The binder covered an exposed β-strand, a nearby tryptophan and one face of an adjoining helix on its target, a PH domain-containing protein from Salinicoccus. All structures and effects on binding described here were computed, not measured.

Target sequence: MDKNRHLYDLKEHILSENEAIGPELIGTIEFESDGRYIFQGSLVPTTDRLFVNIESTDGELQYHQLDYTDISLVTVENRPLSGRIVHFWIGKKVEVSMNVTHEKNLKKFLEFYRKHRARALKYDNYIFEKARGI

Starting minibinder sequence: VIARIKLEDEFLKAIVEDDNGNETTYLFLLDEEDFDDEDNFVDKYKELVIEVLENLGYKDVKVEIVN

Predicted complex (target, then binder):
């Protein structure tokens, strides 16, 4: 049960009934908050949101989420010798970065992410237009 | 710094070369609606690349469109 424990917890305790899990990225996650924090963890996109799952120093799993509509841009940085870093921008700053350990899922992750972010943006626009029109 | 940009599938690819000839590649994941508006590609994407690279710490960003 230790393997894929975060996916089990998401599905059984956190996700909505019809919310599906997409391709995950595993690696080193950096947060830009009141300092720079670095954790081992995963990015798990779902049909509704992006989970940032980290392993704390005591081995506990923490499940953070980002709304797709709050993310302004995703960039992938390739440097010589540095590998691939995925940056998630909120406003004009990088708030979350991941150094991807295994790149095999990266393309599938980005495709899933963009598809469901686009759906989330269309839903927000629909709701906004309906409220404003009435 | 000079950033050479082009559209590549669903990404905007930007190649940034430093003074030593080292290249860093950035892929910008574009929204689907941006793909539908080819006529404004040049101005919109140049502004985006400049803003992003400046926020990453690059100085004097010049953008060149490549095919």

The binder's third strand paired with the target strand, forming backbone hydrogen bonds to target Val74, Val76 and Asn78. Its helix rested against target Trp89 and Lys92, and its loops reached target Arg114 and Arg117. All substitutions were in the 67-residue binder, and higher residue numbers belong to the target. Each mutant was compared with its parent, the best design at that point.

## Mutant 1

Glu10→Val/Asp43→Glu/Glu51→Ser altered three acidic residues. Loop residue Glu10 had contacted target Arg114, including through a backbone hydrogen bond; in the helix, Glu51 had formed a salt bridge with target Lys92, while Asp43 had no stable contact. Predicted affinity was essentially unchanged, and the parent was kept. Val10 still lay against Arg114, but the hydrogen bond and salt bridge disappeared, as did binder Asn55's bond to the Lys92 backbone, suggesting that none was essential.

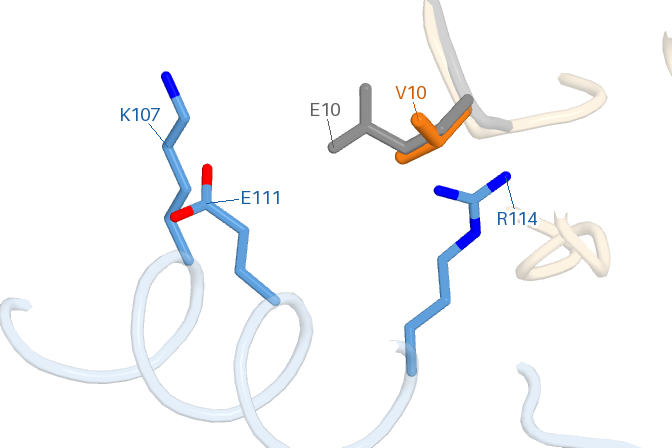
Glu10→Val, with the old side chain gray, the new one orange, and target Lys107, Glu111 and Arg114 blue. The close-ups each come from a single predicted structure, whose polar contacts are dashed; the description keeps to bonds found in a majority of the models.

## Mutant 2

In Thr25→Val/Phe28→Val/Glu32→Leu, strand residue Thr25 had paired with target Asn78, Phe28 had covered target Leu73 and Thr75, and loop residue Glu32 had grazed target Arg114 and Ala118. Predicted affinity stayed level, so the parent remained. Val28 preserved both contacts, suggesting that a smaller nonpolar group could serve there. Leu32 packed more closely, perhaps offsetting the loss of the Asn78 pairing and the Lys92 salt bridge.

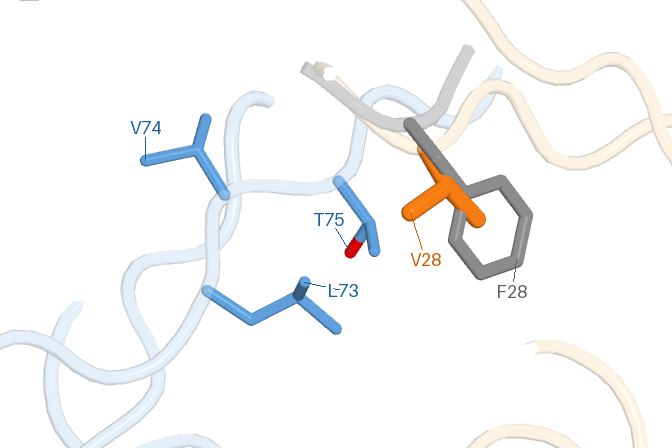
Phe28→Val beside target Leu73, Val74 and Thr75.

## Mutant 3

Thr25→Leu/Phe28→Asp again replaced the strand residues facing target Asn78, Leu73 and Thr75. Predicted affinity was far lower, and the binder could not be placed reliably. Burying a carboxylate against Leu73 would probably be costly, although Leu25 may also have contributed.

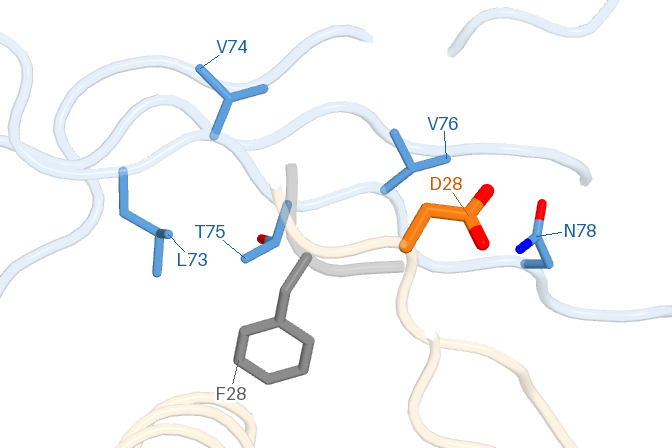
Phe28→Asp with target Leu73, Val74, Thr75, Val76 and Asn78.

## Mutant 4

Phe35→Glu/Asn55→Glu replaced a loop residue lying against target Arg114 and a helix residue that contacted target Trp89 and hydrogen-bonded to the Lys92 backbone. The pair was expected to leave affinity much the same and was not retained. Glu35 made no lasting contact, while Glu55 kept only the Trp89 packing. Neither the ring nor the hydrogen bond appeared indispensable.

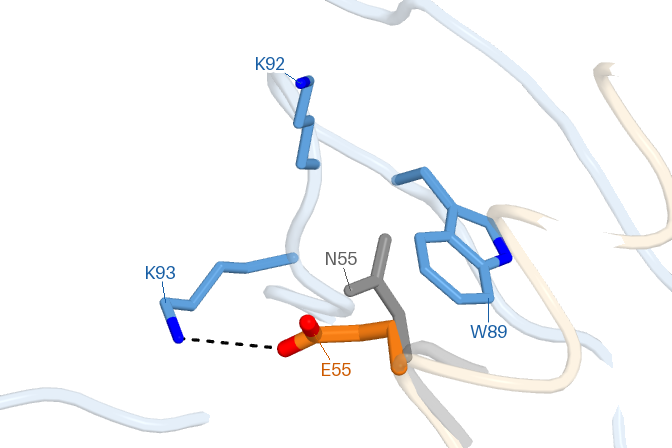
Asn55→Glu near target Trp89, Lys92 and Lys93.

## Mutant 5

Tyr26→Glu/Phe28→His/Leu56→Asn changed the strand residues over target Glu77, Leu73 and Thr75, and a helix residue against target Trp89. The combination was expected to reduce affinity sharply, and no dependable binding arrangement emerged. Repulsion between Glu26 and target Glu77 and the loss of nonpolar packing were plausible causes that could not be separated.

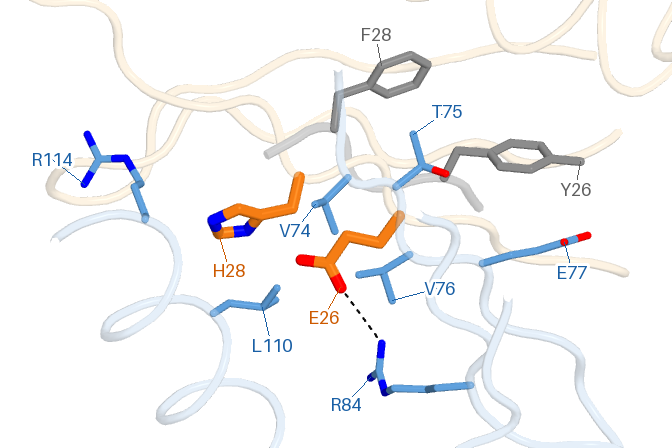
Phe28→His and Tyr26→Glu with target residues including Val74, Thr75, Val76 and Glu77.

## Mutant 6

Glu10→Val/Glu32→Asp involved two loop residues near target Arg114: Glu10 had packed against it and bonded to it through the backbone, whereas Glu32 had only brushed it. Predicted affinity was higher, and this mutant became the parent. Val10 kept the packing without the hydrogen bond, and Asp32 formed a salt bridge with Arg114. The shorter acid probably positioned its charge better, although neither substitution was tested alone.

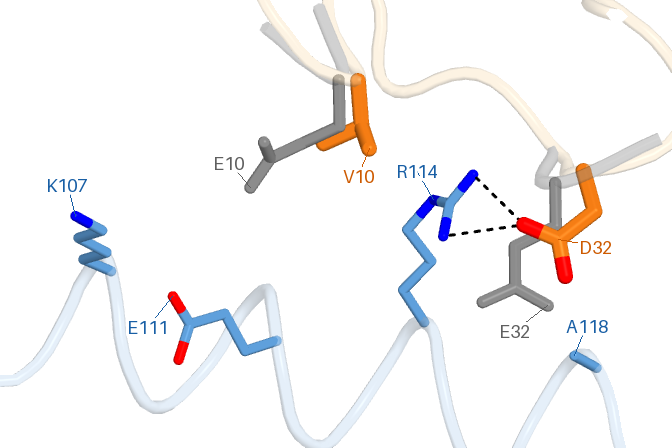
Glu10→Val and Glu32→Asp with target Lys107, Glu111, Arg114 and Ala118.

## Mutant 7

Of the residues replaced in Ile15→Val/Leu27→Tyr/Asp43→Glu, only strand residue Leu27 had consistently touched the target, pairing with and packing against Val76. Predicted affinity was similar, and the parent stood. Tyr27 lost the packing but kept the backbone hydrogen bond, which may have been the more important interaction.

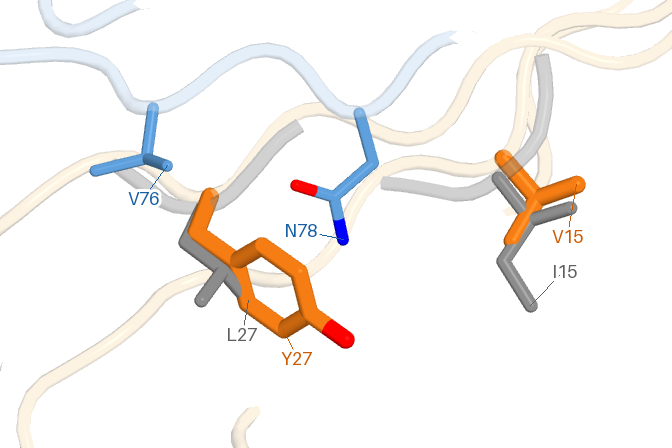
Leu27→Tyr and Ile15→Val with target Val76 and Asn78.

## Mutant 8

Ile5→Val/Asp36→Lys affected first-strand and loop positions without persistent target contacts. No appreciable change in affinity was predicted, and neither substitution was kept. The new side chains also stayed out of the interface, which probably explained the result.

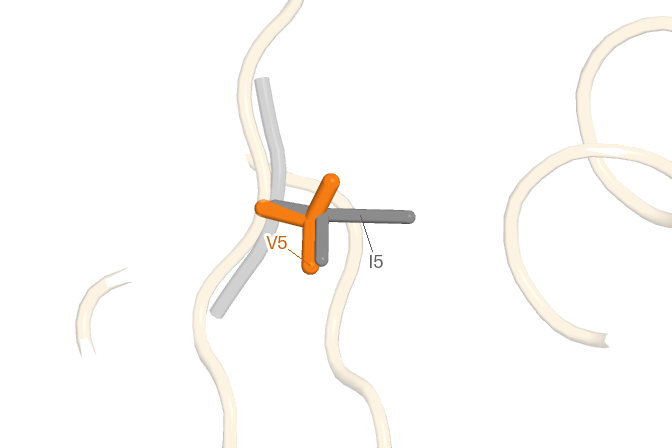
Ile5→Val, with no target residue close enough to be drawn.

## Mutant 9

Tyr26→Phe/Leu30→Val/Val52→Ala trimmed three side chains. Tyr26 had lain against target Glu77, the backbone of loop residue Leu30 had bonded to target Arg114, and helix residue Val52 had touched target Trp89. Predicted affinity was much lower. All three interactions persisted, so the contacts did not explain the decline.

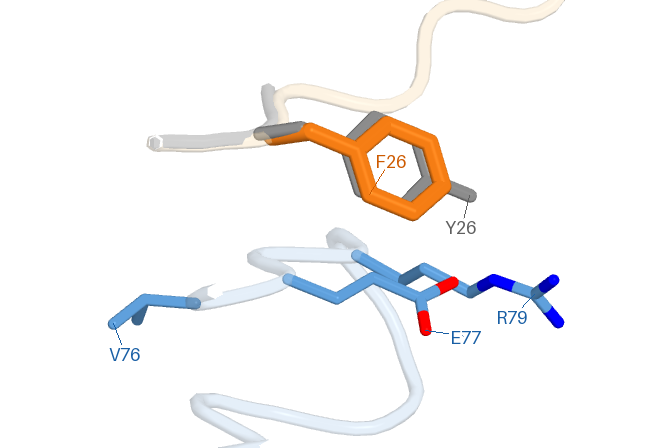
Tyr26→Phe beside target Val76, Glu77 and Arg79.

## Mutant 10

In Leu27→Phe/Leu29→Lys/Tyr58→Lys, Leu27 had contacted target Val76, strand residue Leu29 had nestled among target Val74, Tyr113 and Arg114, and loop residue Tyr58 had no regular partner. Predicted affinity fell steeply, and the complex could not be modelled with confidence. Lys29 was the likeliest cause, since it would put a positive charge in a partly nonpolar site beside an arginine, but its effect was not isolated.

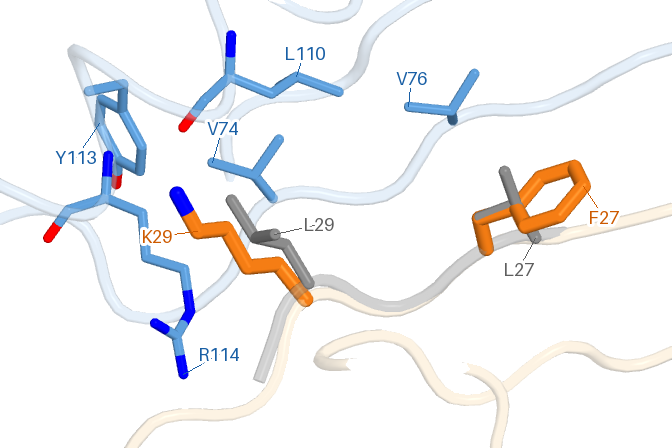
Leu29→Lys and Leu27→Phe laid onto the parent's pose, with target Val74, Val76, Leu110, Tyr113 and Arg114.

## Mutant 11

Tyr26→Ile/Leu30→Tyr replaced the ring over target Glu77 and the loop residue whose backbone bonded to target Arg114. These substitutions were expected to reduce affinity greatly. Ile26 still met Glu77, but Tyr30 lost the hydrogen bond and only skimmed Arg114. The bulky ring may have shifted the loop, or isoleucine may have replaced tyrosine poorly.

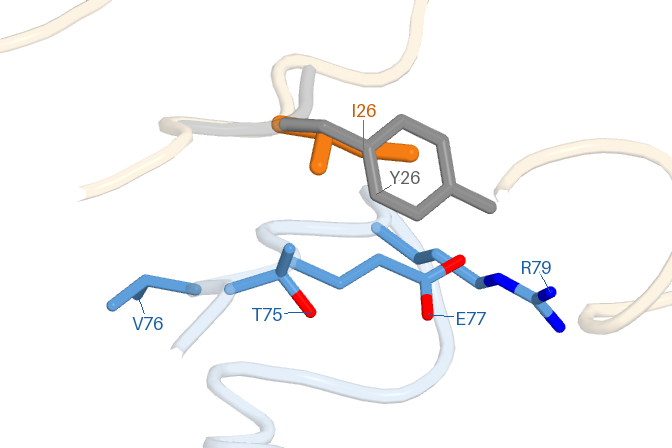
Tyr26→Ile with target Thr75, Val76, Glu77 and Arg79.

## Mutant 12

Phe28→Tyr/Asp32→His altered the ring covering target Leu73 and Thr75 and the acid paired with target Arg114. Predicted affinity was far lower. Tyr28 kept its contacts, His32 rested against target Arg114 and Ala118 without a salt bridge, and binder Thr24 left target Glu77. The missing charge probably mattered, although the added hydroxyl near Leu73 could also have been unfavorable.

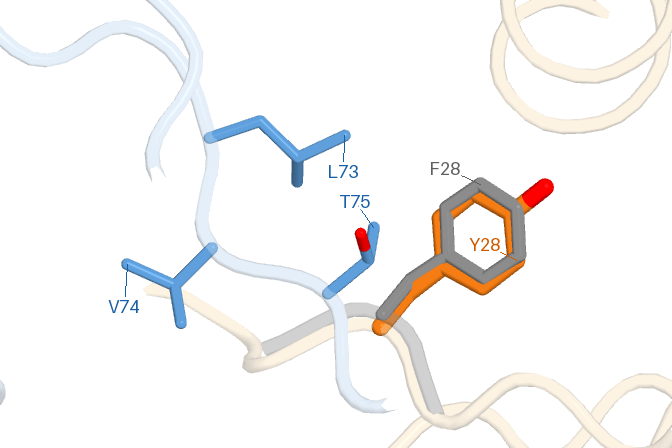
Phe28→Tyr beside target Leu73, Val74 and Thr75.

## Mutant 13

Leu30→Ala/Glu51→Asp shortened the residues that supplied a backbone hydrogen bond to target Arg114 and packing and a salt bridge to target Lys92. A large reduction in affinity was predicted. Asp51 kept the salt bridge without the packing, while Ala30 scarcely reached Arg114. Because Glu51 had been replaced without evident cost in mutant 1, the likelier cause was losing Leu30, whose side chain may support the loop.

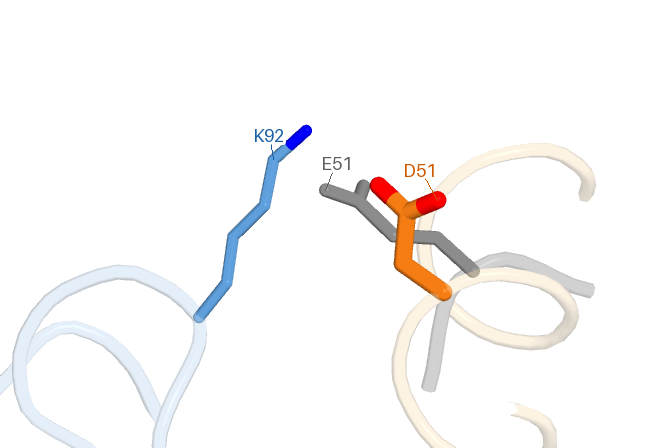
Glu51→Asp next to target Lys92.

## Mutant 14

Glu51→Ala/Val52→Met changed adjacent helix residues that had contacted target Lys92 and Trp89, respectively. Predicted affinity was lower. Ala51 lost Lys92, while Met52 reached target Leu73 as well as Trp89. Since the salt bridge had seemed dispensable earlier, the longer methionine may have fitted poorly despite its extra contact.

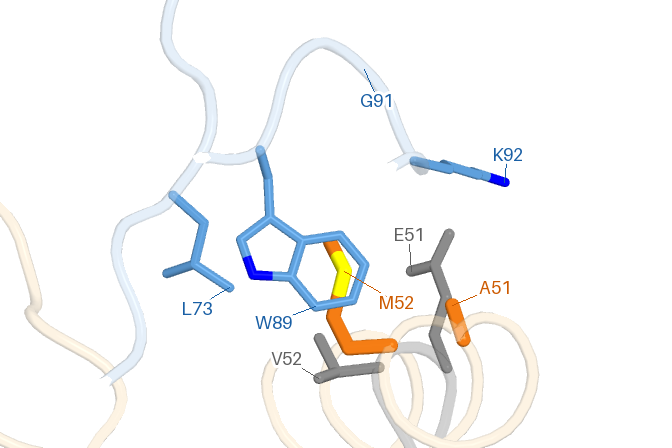
Val52→Met and Glu51→Ala with target Leu73, Trp89, Gly91 and Lys92.

## Mutant 15

Val10→Glu/Asn40→Asp/Val42→Ile restored glutamate where valine had touched target Arg114, and changed loop and helix positions outside the interface. The set was expected to reduce affinity. Glu10 still contacted Arg114 but lay close to target Glu111, while Asp40 and Ile42 made no stable contacts. Repulsion between like charges was therefore a reasonable explanation.

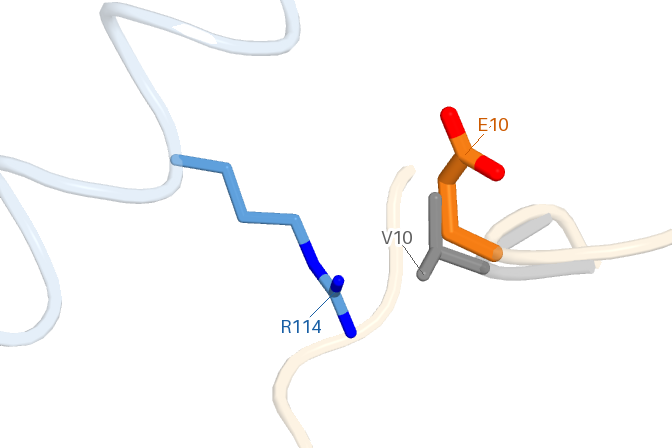
Val10→Glu beside target Arg114.

## Mutant 16

In Glu23→Ile/Leu27→Tyr/Phe35→Leu, strand residue Glu23 had grazed target Pro80, Leu27 had paired with and packed against target Val76, and Phe35 had only lightly touched target Arg114. The substitutions were expected to enhance affinity, and all three were carried forward. Ile23 and Leu35 remained peripheral, Tyr27 kept only the backbone bond, and binder Glu51 lost its packing against target Lys92. These contacts did not account for the gain, and Tyr27 had brought no evident benefit in mutant 7.

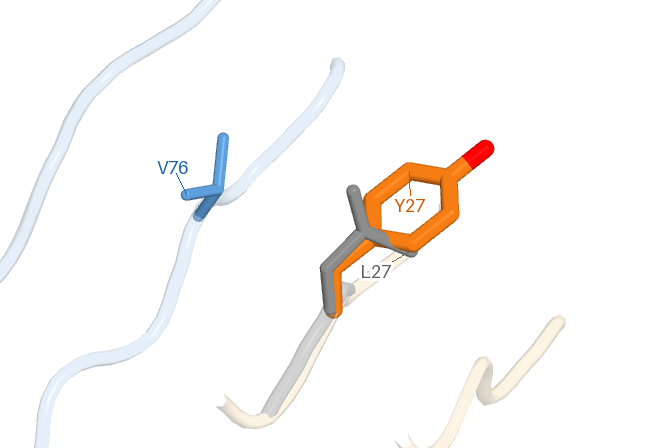
Leu27→Tyr next to target Val76.

## Mutant 17

Tyr27→Leu/Leu29→Trp changed the strand residues paired with target Val76 and Val74; Leu29 had also fitted against target Tyr113 and Arg114. Predicted affinity was much lower than for the new parent. Leu27 regained its Val76 packing and Trp29 additionally reached target Leu110 and Glu111, but binder Val10 and Phe11 no longer packed against Arg114 and Leu110. The large indole probably displaced these neighbors.

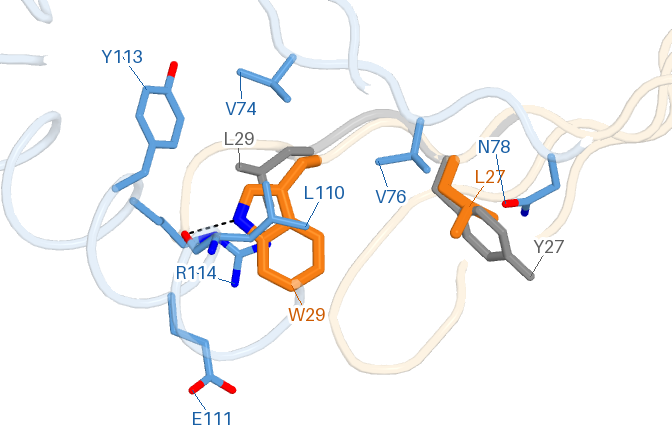
Leu29→Trp and Tyr27→Leu with target residues including Val74, Val76, Leu110, Tyr113 and Arg114.

## Mutant 18

Glu17→Ile/Asn22→Glu/Glu38→Arg altered two strand positions and a loop position, none in sustained contact with the target. Predicted affinity hardly moved, and the parent was retained. The replacements gained no contacts, consistent with their lying outside the interface.

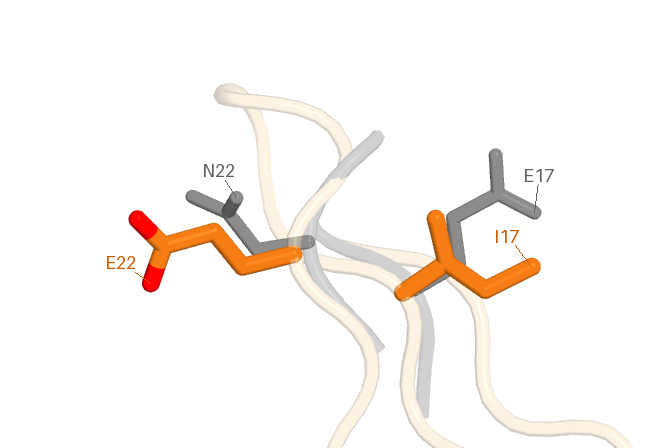
Glu17→Ile and Asn22→Glu, with no target residue near enough to be shown.

## The resulting design

Mutant 16 was the best design overall. It carried Glu10→Val/Glu23→Ile/Leu27→Tyr/Glu32→Asp/Phe35→Leu, with a confidently modelled interface and higher predicted affinity than the starting binder.

Final sequence: VIARIKLEDVFLKAIVEDDNGNITTYYFLLDDEDLDDEDNFVDKYKELVIEVLENLGYKDVKVEIVN

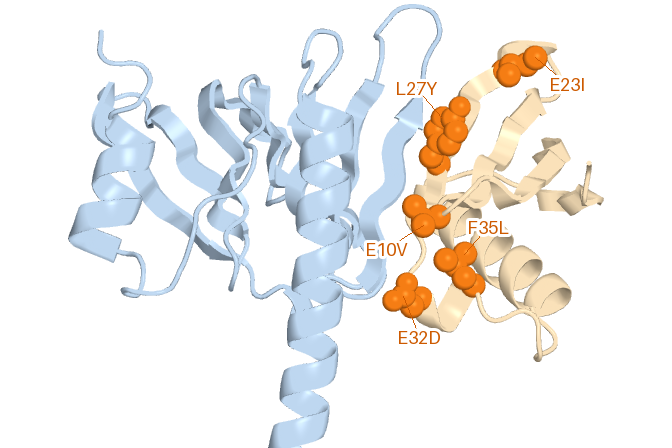
The final complex, with the target pale blue, the binder pale orange and side chains that differ from the start as orange spheres.

## What the predictions favored

The predictions favored a binder strand paired with target Val74, Val76 and Asn78, carrying tyrosine at position 26, a nonpolar side chain at 28 and leucine at 29. Position 27 accepted leucine or tyrosine. Facing the target helix, they favored uncharged Val10 near target Glu111, Phe11 against target Leu110, Leu30 with its backbone bonded to target Arg114, and aspartates at 31 and 32 to meet target Arg117 and Arg114. Binder Val52, Asn55 and Leu56 covered target Trp89, whereas the salt bridge to target Lys92 appeared optional.

The changes to avoid were polar or charged groups at binder position 28, lysine or tryptophan at 29, an acid at 10, and the replacements tried at 26, 30 and 52. Additional contacts did not by themselves raise predicted affinity. Because every mutant combined substitutions, these preferences for individual positions remained inferences.